The starting design was a 93-residue helical minibinder, modelled with its fifth helix lying between a short helix and several strands of the target, an SsgA family regulator of sporulation and cell division from Streptomyces.

Target: MPITVEQPTGARLLTADEQEVAVPATLRYTSADPQAVHFVFPPWISLDGEEVTWTFARTLLEEGLAAPAVLGNVQVRPYGTARTVVELRAEEGVAAITFPTSALTRFLLSSLRVSG

Starting design: SKKEEALRRLENGEFDDETQKLLLELFPSPMFKKMLEAAKKNPEFREELRQLLVIYFRNGGGGKSSRGKSSSSNSAAAILFLILLQKYFSLNQ

Predicted starting complex, target first:
Amino acid sequence: MPITVEQPTGARLLTADEQEVAVPATLRYTSADPQAVHFVFPPWISLDGEEVTWTFARTLLEEGLAAPAVLGNVQVRPYGTARTVVELRAEEGVAAITFPTSALTRFLLSSLRVSG
Amino acid sequence: SKKEEALRRLENGEFDDETQKLLLELFPSPMFKKMLEAAKKNPEFREELRQLLVIYFRNGGGGKSSRGKSSSSNSAAAILFLILLQKYFSLNQ
Repeated sequence: MPITVEQPTGARLLTADEQEVAVPATLRYTSADPQAVHFVFPPWISLDGEEVTWTFARTLLEEGLAAPAVLGNVQVRPYGTARTVVELRAEEGVAAITFPTSALTRFLLSSLRVSG
Repeated sequence: SKKEEALRRLENGEFDDETQKLLLELFPSPMFKKMLEAAKKNPEFREELRQLLVIYFRNGGGGKSSRGKSSSSNSAAAILFLILLQKYFSLNQ
């Protein structure tokens, strides 16, 4: 029976003028998909009005907490002393959302407990 | 369909009130409505919004029926809308 970990987390969307917009997010991991982590964002962040889920390799997130790590169009890296930024690159620009590093660390520890 | 008509108008460079009304019928989101209102005041943002919407529709945005939901991870359409949100929030300084 798969086990799911969900952790509400306050994320922040970075704007081009260095402001931050609060985005309540949920970090999700399931033992049914043990190599991935999922970041779930509220419907207003999408044009379709549906929840948006970002899915990454768990190892990309783990590595990115300590030093910049890249896989495909996703980069995870430390951002200042207390936050981690996830950047998604497209031809038209870069989307960037930050998270408290402590929240990501706690989430990864919780996911390790149920990974199997 | 409305989606095909919207894309045709957008590809032809149209972003008039009639086109924006059609877009709001497709996407009745309060956030999107605010973006359209900002586009009326800012021609540079309006053109950016039009171009990104063309790319959004071409990348399968606006819903797929058979595939299920899915973000295969970081779909191009979702990224494009986030880039647009970043630009929108920068205008409201």

Along that helix, the binder's Phe81, Leu82 and Leu85 met the target's Ile45, while Gln86 and Phe89 reached its Leu13 strand. Other binder helices rested against the target loops carrying Leu47 and Glu92. Every effect on binding described here comes from computed structures and calculation, with nothing measured.

The first mutant changed the binder's Phe89 to Ile, replacing a ring that lay against the target's Leu13 and Val21. This was predicted to destabilize the complex severely. No reliable binding arrangement emerged, so contacts cannot explain the result, though a shorter, branched side chain may have been unable to cover that hydrophobic patch.

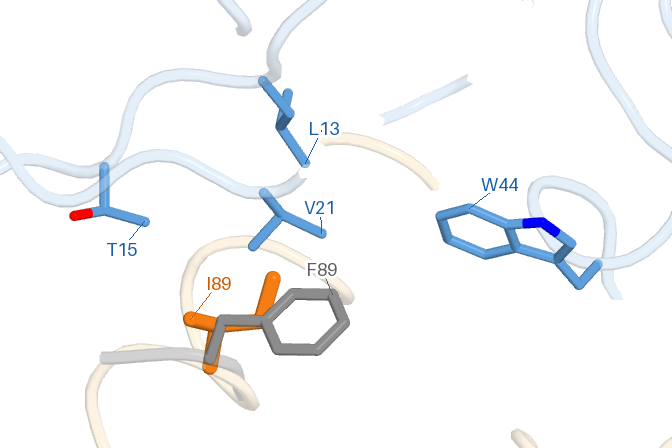
Phe89 to Ile near the target's Leu13 and Val21, with the old side chain gray, the new one orange and target residues blue. In every panel, a dashed line is a polar contact in that particular model; the text follows the consensus of the predictions, so the two can differ.

Leu82 to Ala shortened a side chain nestled among the target's Ile45, Trp54 and Ala95. The replacement was predicted to destabilize the complex. Alanine only grazed Ala95, probably leaving a hydrophobic hollow unfilled.

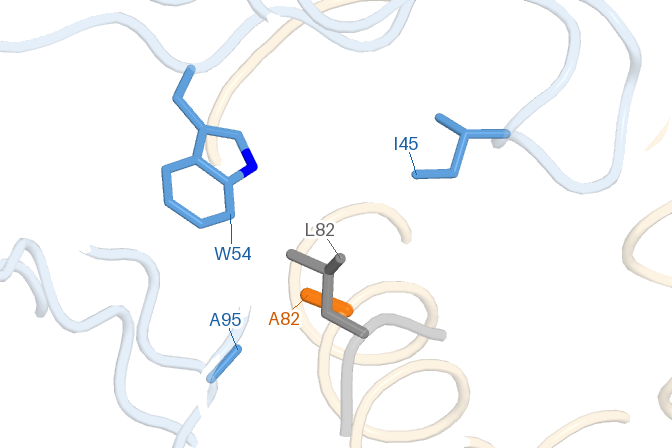
Leu82 to Ala, with the target's Ile45, Trp54 and Ala95.

The next mutant combined Leu82 to Val, in that same hollow, with Leu53 to Phe, where leucine had scarcely reached the target's Leu47. The pair was predicted to stabilize the complex and became the best design so far. Phe53 pressed against Leu47, and Val82 met the target's Ile45, Ala95 and Ile97. The binder's Asn59 also gained a hydrogen bond to the target's Glu91. Valine may have filled space that alanine could not, while the ring covered Leu47 better, but their contributions could not be separated.

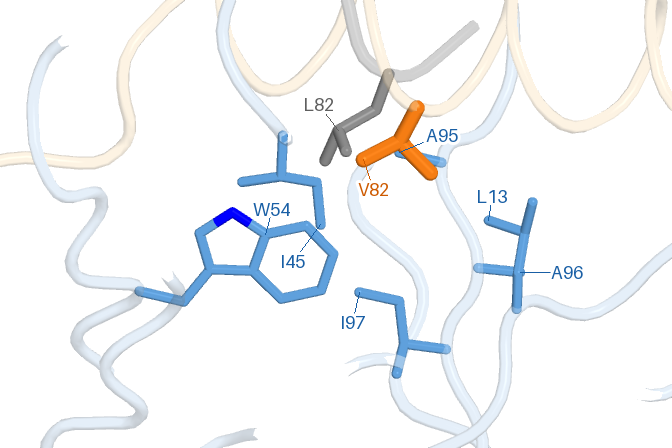
Leu82 to Val, with the target's Ile45, Trp54, Ala95 and Ile97.

On this background, Tyr56 to Phe removed the hydroxyl from a ring that only brushed the target's Glu92. Predicted stability was essentially unchanged, and tyrosine stayed. Phenylalanine was equally peripheral, suggesting that the hydroxyl contributed little.

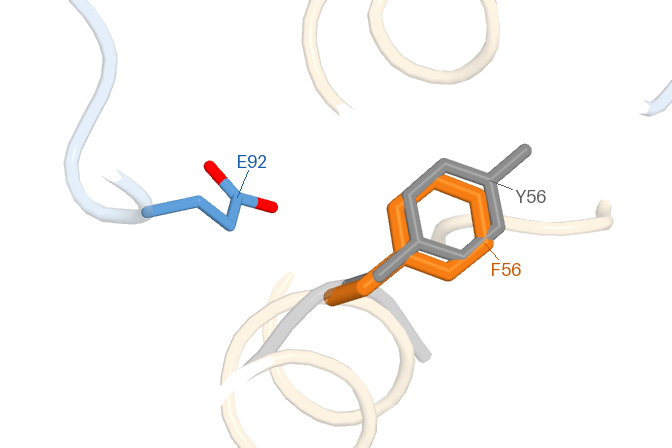
Tyr56 to Phe beside the target's Glu92.

Leu52 to Lys replaced another side chain lying against the target's Glu92. This was predicted to stabilize the complex, making it the best design so far. Lysine hydrogen-bonded to the Glu92 backbone, and the binder's Ser65 gained a bond to the target's Asp48. A long, positively charged side chain plausibly suited this acidic loop better than leucine did.

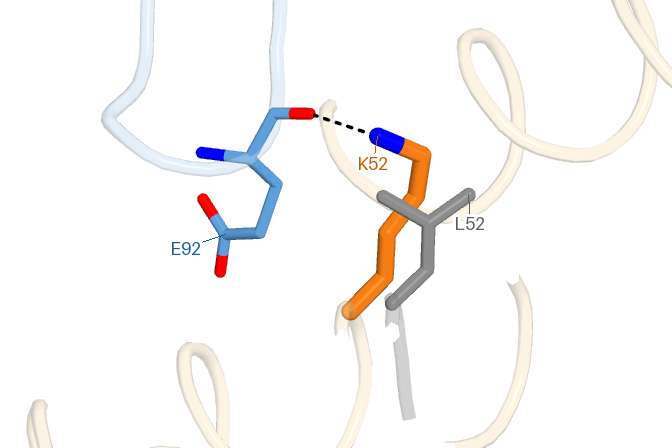
Leu52 to Lys beside the target's Glu92.

Leu80 to Val was then paired with Gln86 to Glu. Leu80 had touched the target's Leu47 and Glu92, while Gln86 lay against Leu13 and Thr15 and hydrogen-bonded to the backbone of Leu14, Ala16 and Ala96. Together they were predicted to destabilize the complex. Val80 lost Leu47, and Glu86 kept only the Ala96 hydrogen bond. A carboxylate cannot donate hydrogen bonds as an amide does, which may have mattered, though the shorter Val80 could also have been responsible.

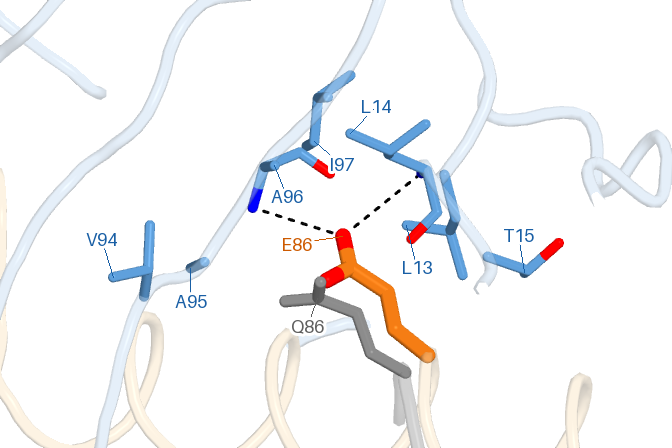
Gln86 to Glu, with the target's Leu13, Leu14, Thr15 and Ala96.

Another mutant joined Gln86 to Tyr, at that hydrogen-bonding site, with Leu85 to Met, where leucine had rested on the target's Ile45. This combination, too, was predicted to destabilize the complex. The binder shifted, with Met85 touching the target's Leu13, Trp44 and Ile45, and Tyr86 lying along Leu14, Thr15 and Ala16 without hydrogen bonds. The added packing perhaps failed to repay the lost bonds, although neither replacement was tested alone.

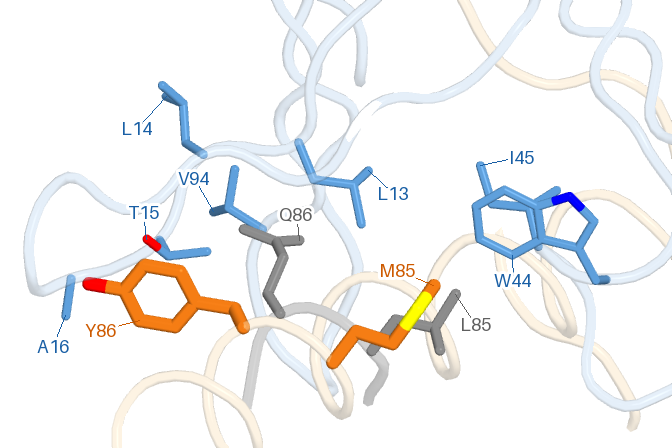
Gln86 to Tyr and Leu85 to Met, with the target's Leu13 to Ala16, Trp44 and Ile45.

Asn74 to Val came together with Phe81 to His. Asn74, in a binder loop, had touched the target's Leu88 and hydrogen-bonded to its Thr55 backbone, while Phe81 covered Ile45, Ser46 and Leu47. Predicted stability hardly moved, and neither was kept. Valine traded the hydrogen bond for contact with the target's Trp54, and histidine retained the ring's partners while bonding to their backbone. Gains and losses may have cancelled.

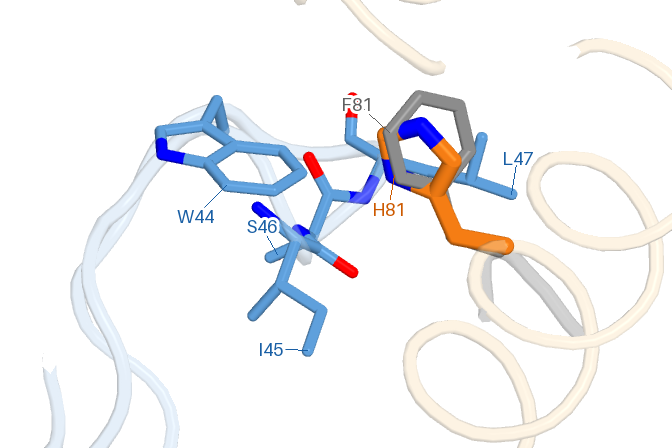
Phe81 to His, with the target's Ile45, Ser46 and Leu47.

Phe32 to Val and Ile83 to Thr altered side chains that had lain, respectively, on the target's Leu47 and along its stretch from Glu92 to Ala95. The prediction was that they would destabilize the complex greatly. Val32 hardly reached Leu47, and Thr83 kept only Gly93 and a new hydrogen bond to the Val94 backbone. The binder's Lys52 and Asn59 also lost their bonds to the acidic loop. Shrinking these hydrophobic supports probably loosened that side of the interface, though either could have dominated.

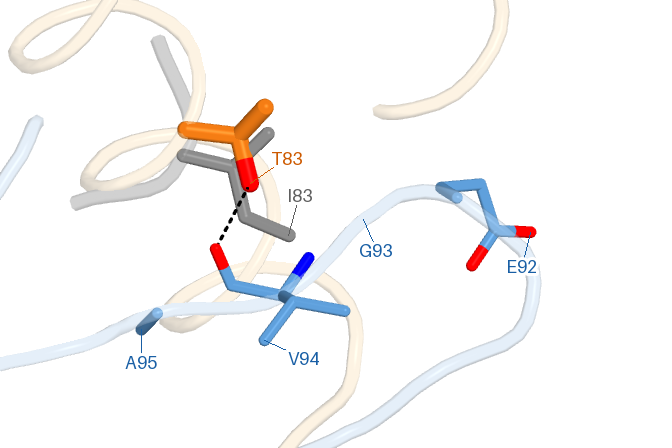
Ile83 to Thr, with the target's Glu92, Gly93, Val94 and Ala95.

Next came Ile79 to Val, at a contact with the target's Leu88, alongside Phe81 to Tyr, over its Ile45, Ser46 and Leu47. The mutant was predicted to destabilize the complex. Both residues kept their partners, and although the binder's Ser65 lost its bond to the target's Asp48, the contacts offered no clear explanation.

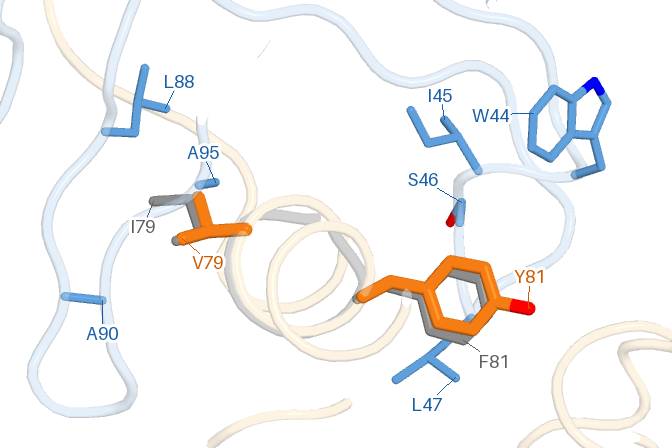
Phe81 to Tyr and Ile79 to Val, with the target's Ile45, Ser46, Leu47 and Leu88.

Phe81 to Met, made alone, put a flexible chain where the ring had covered those same residues. It was predicted to stabilize the complex and was carried forward as the best design so far. Methionine retained the ring's partners, and the binder's Gln86 gained a hydrogen bond to the target's Val94 backbone. Methionine may have fitted this surface more easily than any of the rings tried. The Ser65 bond vanished here too, so it appeared dispensable.

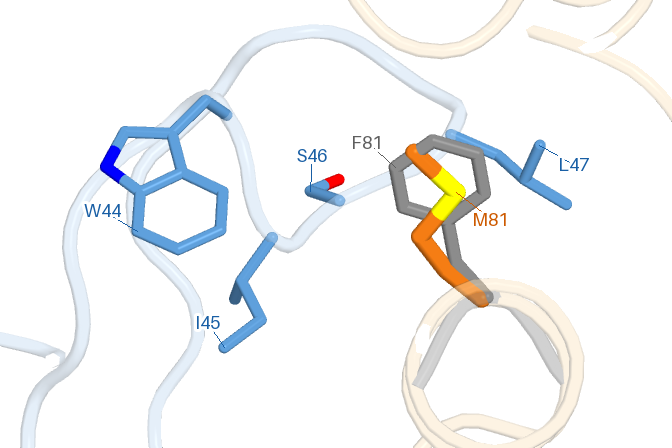
Phe81 to Met, with the target's Ile45, Ser46 and Leu47.

Asn74 to Gln lengthened the binder side chain that met the target's Thr55 backbone and Leu88. No appreciable change in stability was predicted, and asparagine remained. Glutamine preserved both interactions and added contact with the target's Trp54, apparently to little benefit.

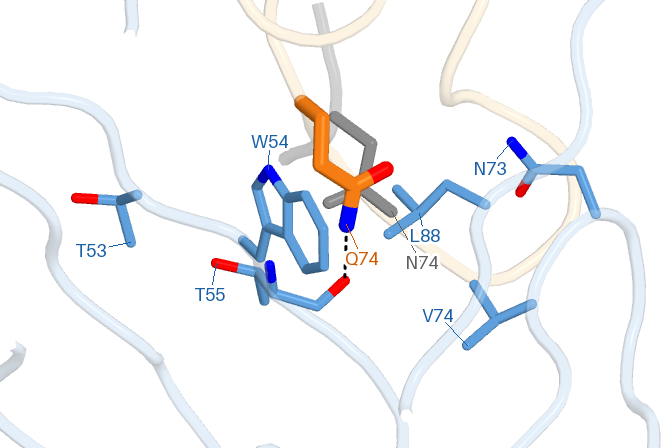
Asn74 to Gln, with the target's Trp54, Thr55 and Leu88.

Ile79 to Val then returned by itself, trimming the side chain against the target's Leu88. Its predicted effect was neutral, and it was not adopted. Valine still reached Leu88. This suggested that Tyr81 had caused the earlier pair's loss, although the background now differed.

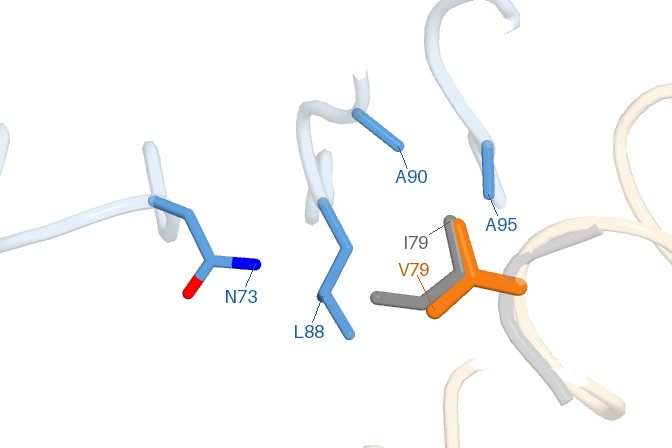
Ile79 to Val beside the target's Leu88.

Ser73 to Lys placed a charge in the binder loop, where serine had only skimmed the target's Thr53 and Thr55. The complex was predicted to be about as stable as before, so serine stayed. Lysine made similarly faint contact, seemingly finding no partner for its charge.

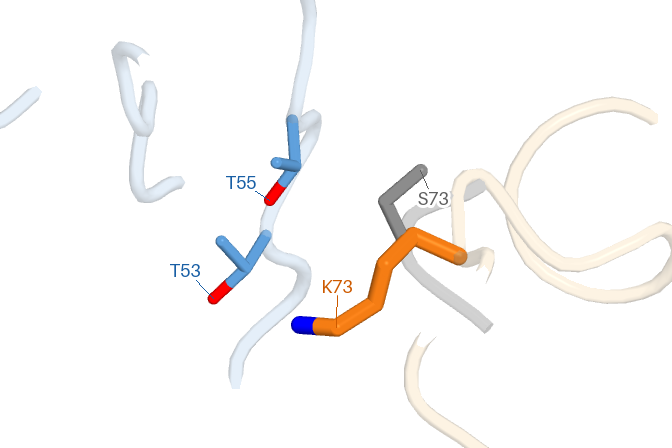
Ser73 to Lys near the target's Thr53 and Thr55.

Ser73 to Ala instead removed the hydroxyl near those threonines. This also left predicted stability much the same and was set aside. Alanine just grazed the target's Thr55, consistent with a position at the fringe of the interface.

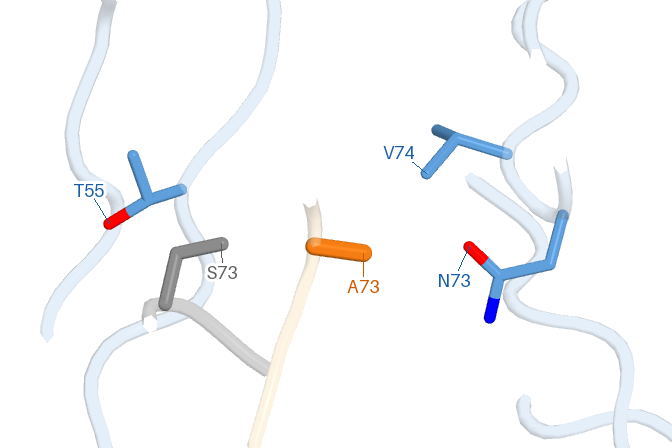
Ser73 to Ala near the target's Thr55, with the old binder laid onto the new pose.

Ile55 to Pro, at a contact with the target's Glu91 and Glu92, was combined with Ile79 to Arg, beside its Leu88. These replacements were predicted to destabilize the complex. Both kept their partners and Arg79 added the target's Ala90, but the binder's Gln86 lost its contacts with Leu13, Thr15 and Ala16. Proline may have strained the fourth helix, or arginine may have sat poorly on a hydrophobic surface.

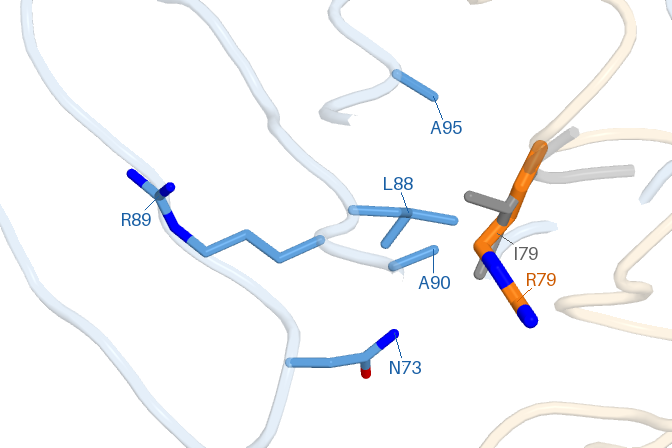
Ile79 to Arg, with the target's Leu88 and Ala90.

The best design overall carried Leu52 to Lys, Leu53 to Phe, Phe81 to Met and Leu82 to Val. Its interface was modelled confidently, and the complex was predicted to be far more stable than at the start.

Final design: SKKEEALRRLENGEFDDETQKLLLELFPSPMFKKMLEAAKKNPEFREELRQKFVIYFRNGGGGKSSRGKSSSSNSAAAILMVILLQKYFSLNQ

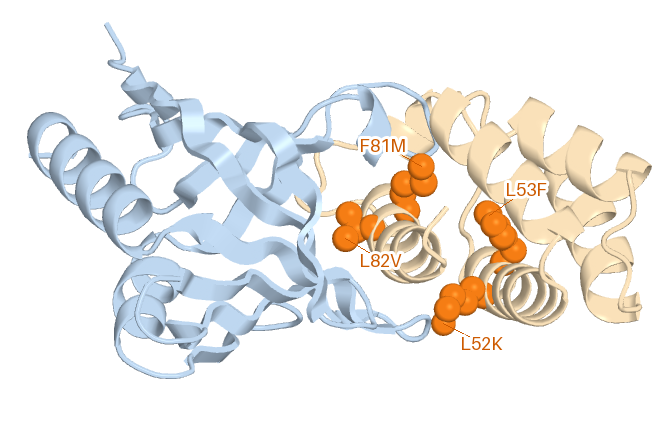
The final complex, with the target pale blue, the binder pale orange and side chains that differ from the start as orange spheres.

For this target, the predictions favored a hydrophobic binder helix with well-placed polar groups around it. That meant methionine at binder position 81 over the target's Ile45 to Leu47, an aliphatic residue larger than alanine at 82, and phenylalanine at 89 against Val21. Lysine at 52 suited the target's acidic loop. Evidence from paired replacements also supported Phe32 and Phe53 around the target's Leu47, Ile83 along Glu92 to Ala95, and Gln86 bonding to the target backbone. Binder positions 56, 73, 74 and 79 tolerated modest changes. The predictions argued against isoleucine at 89 and alanine at 82, and more tentatively against tyrosine at 81, giving up the amide at 86, shrinking 32 and 83 together, or combining proline at 55 with arginine at 79.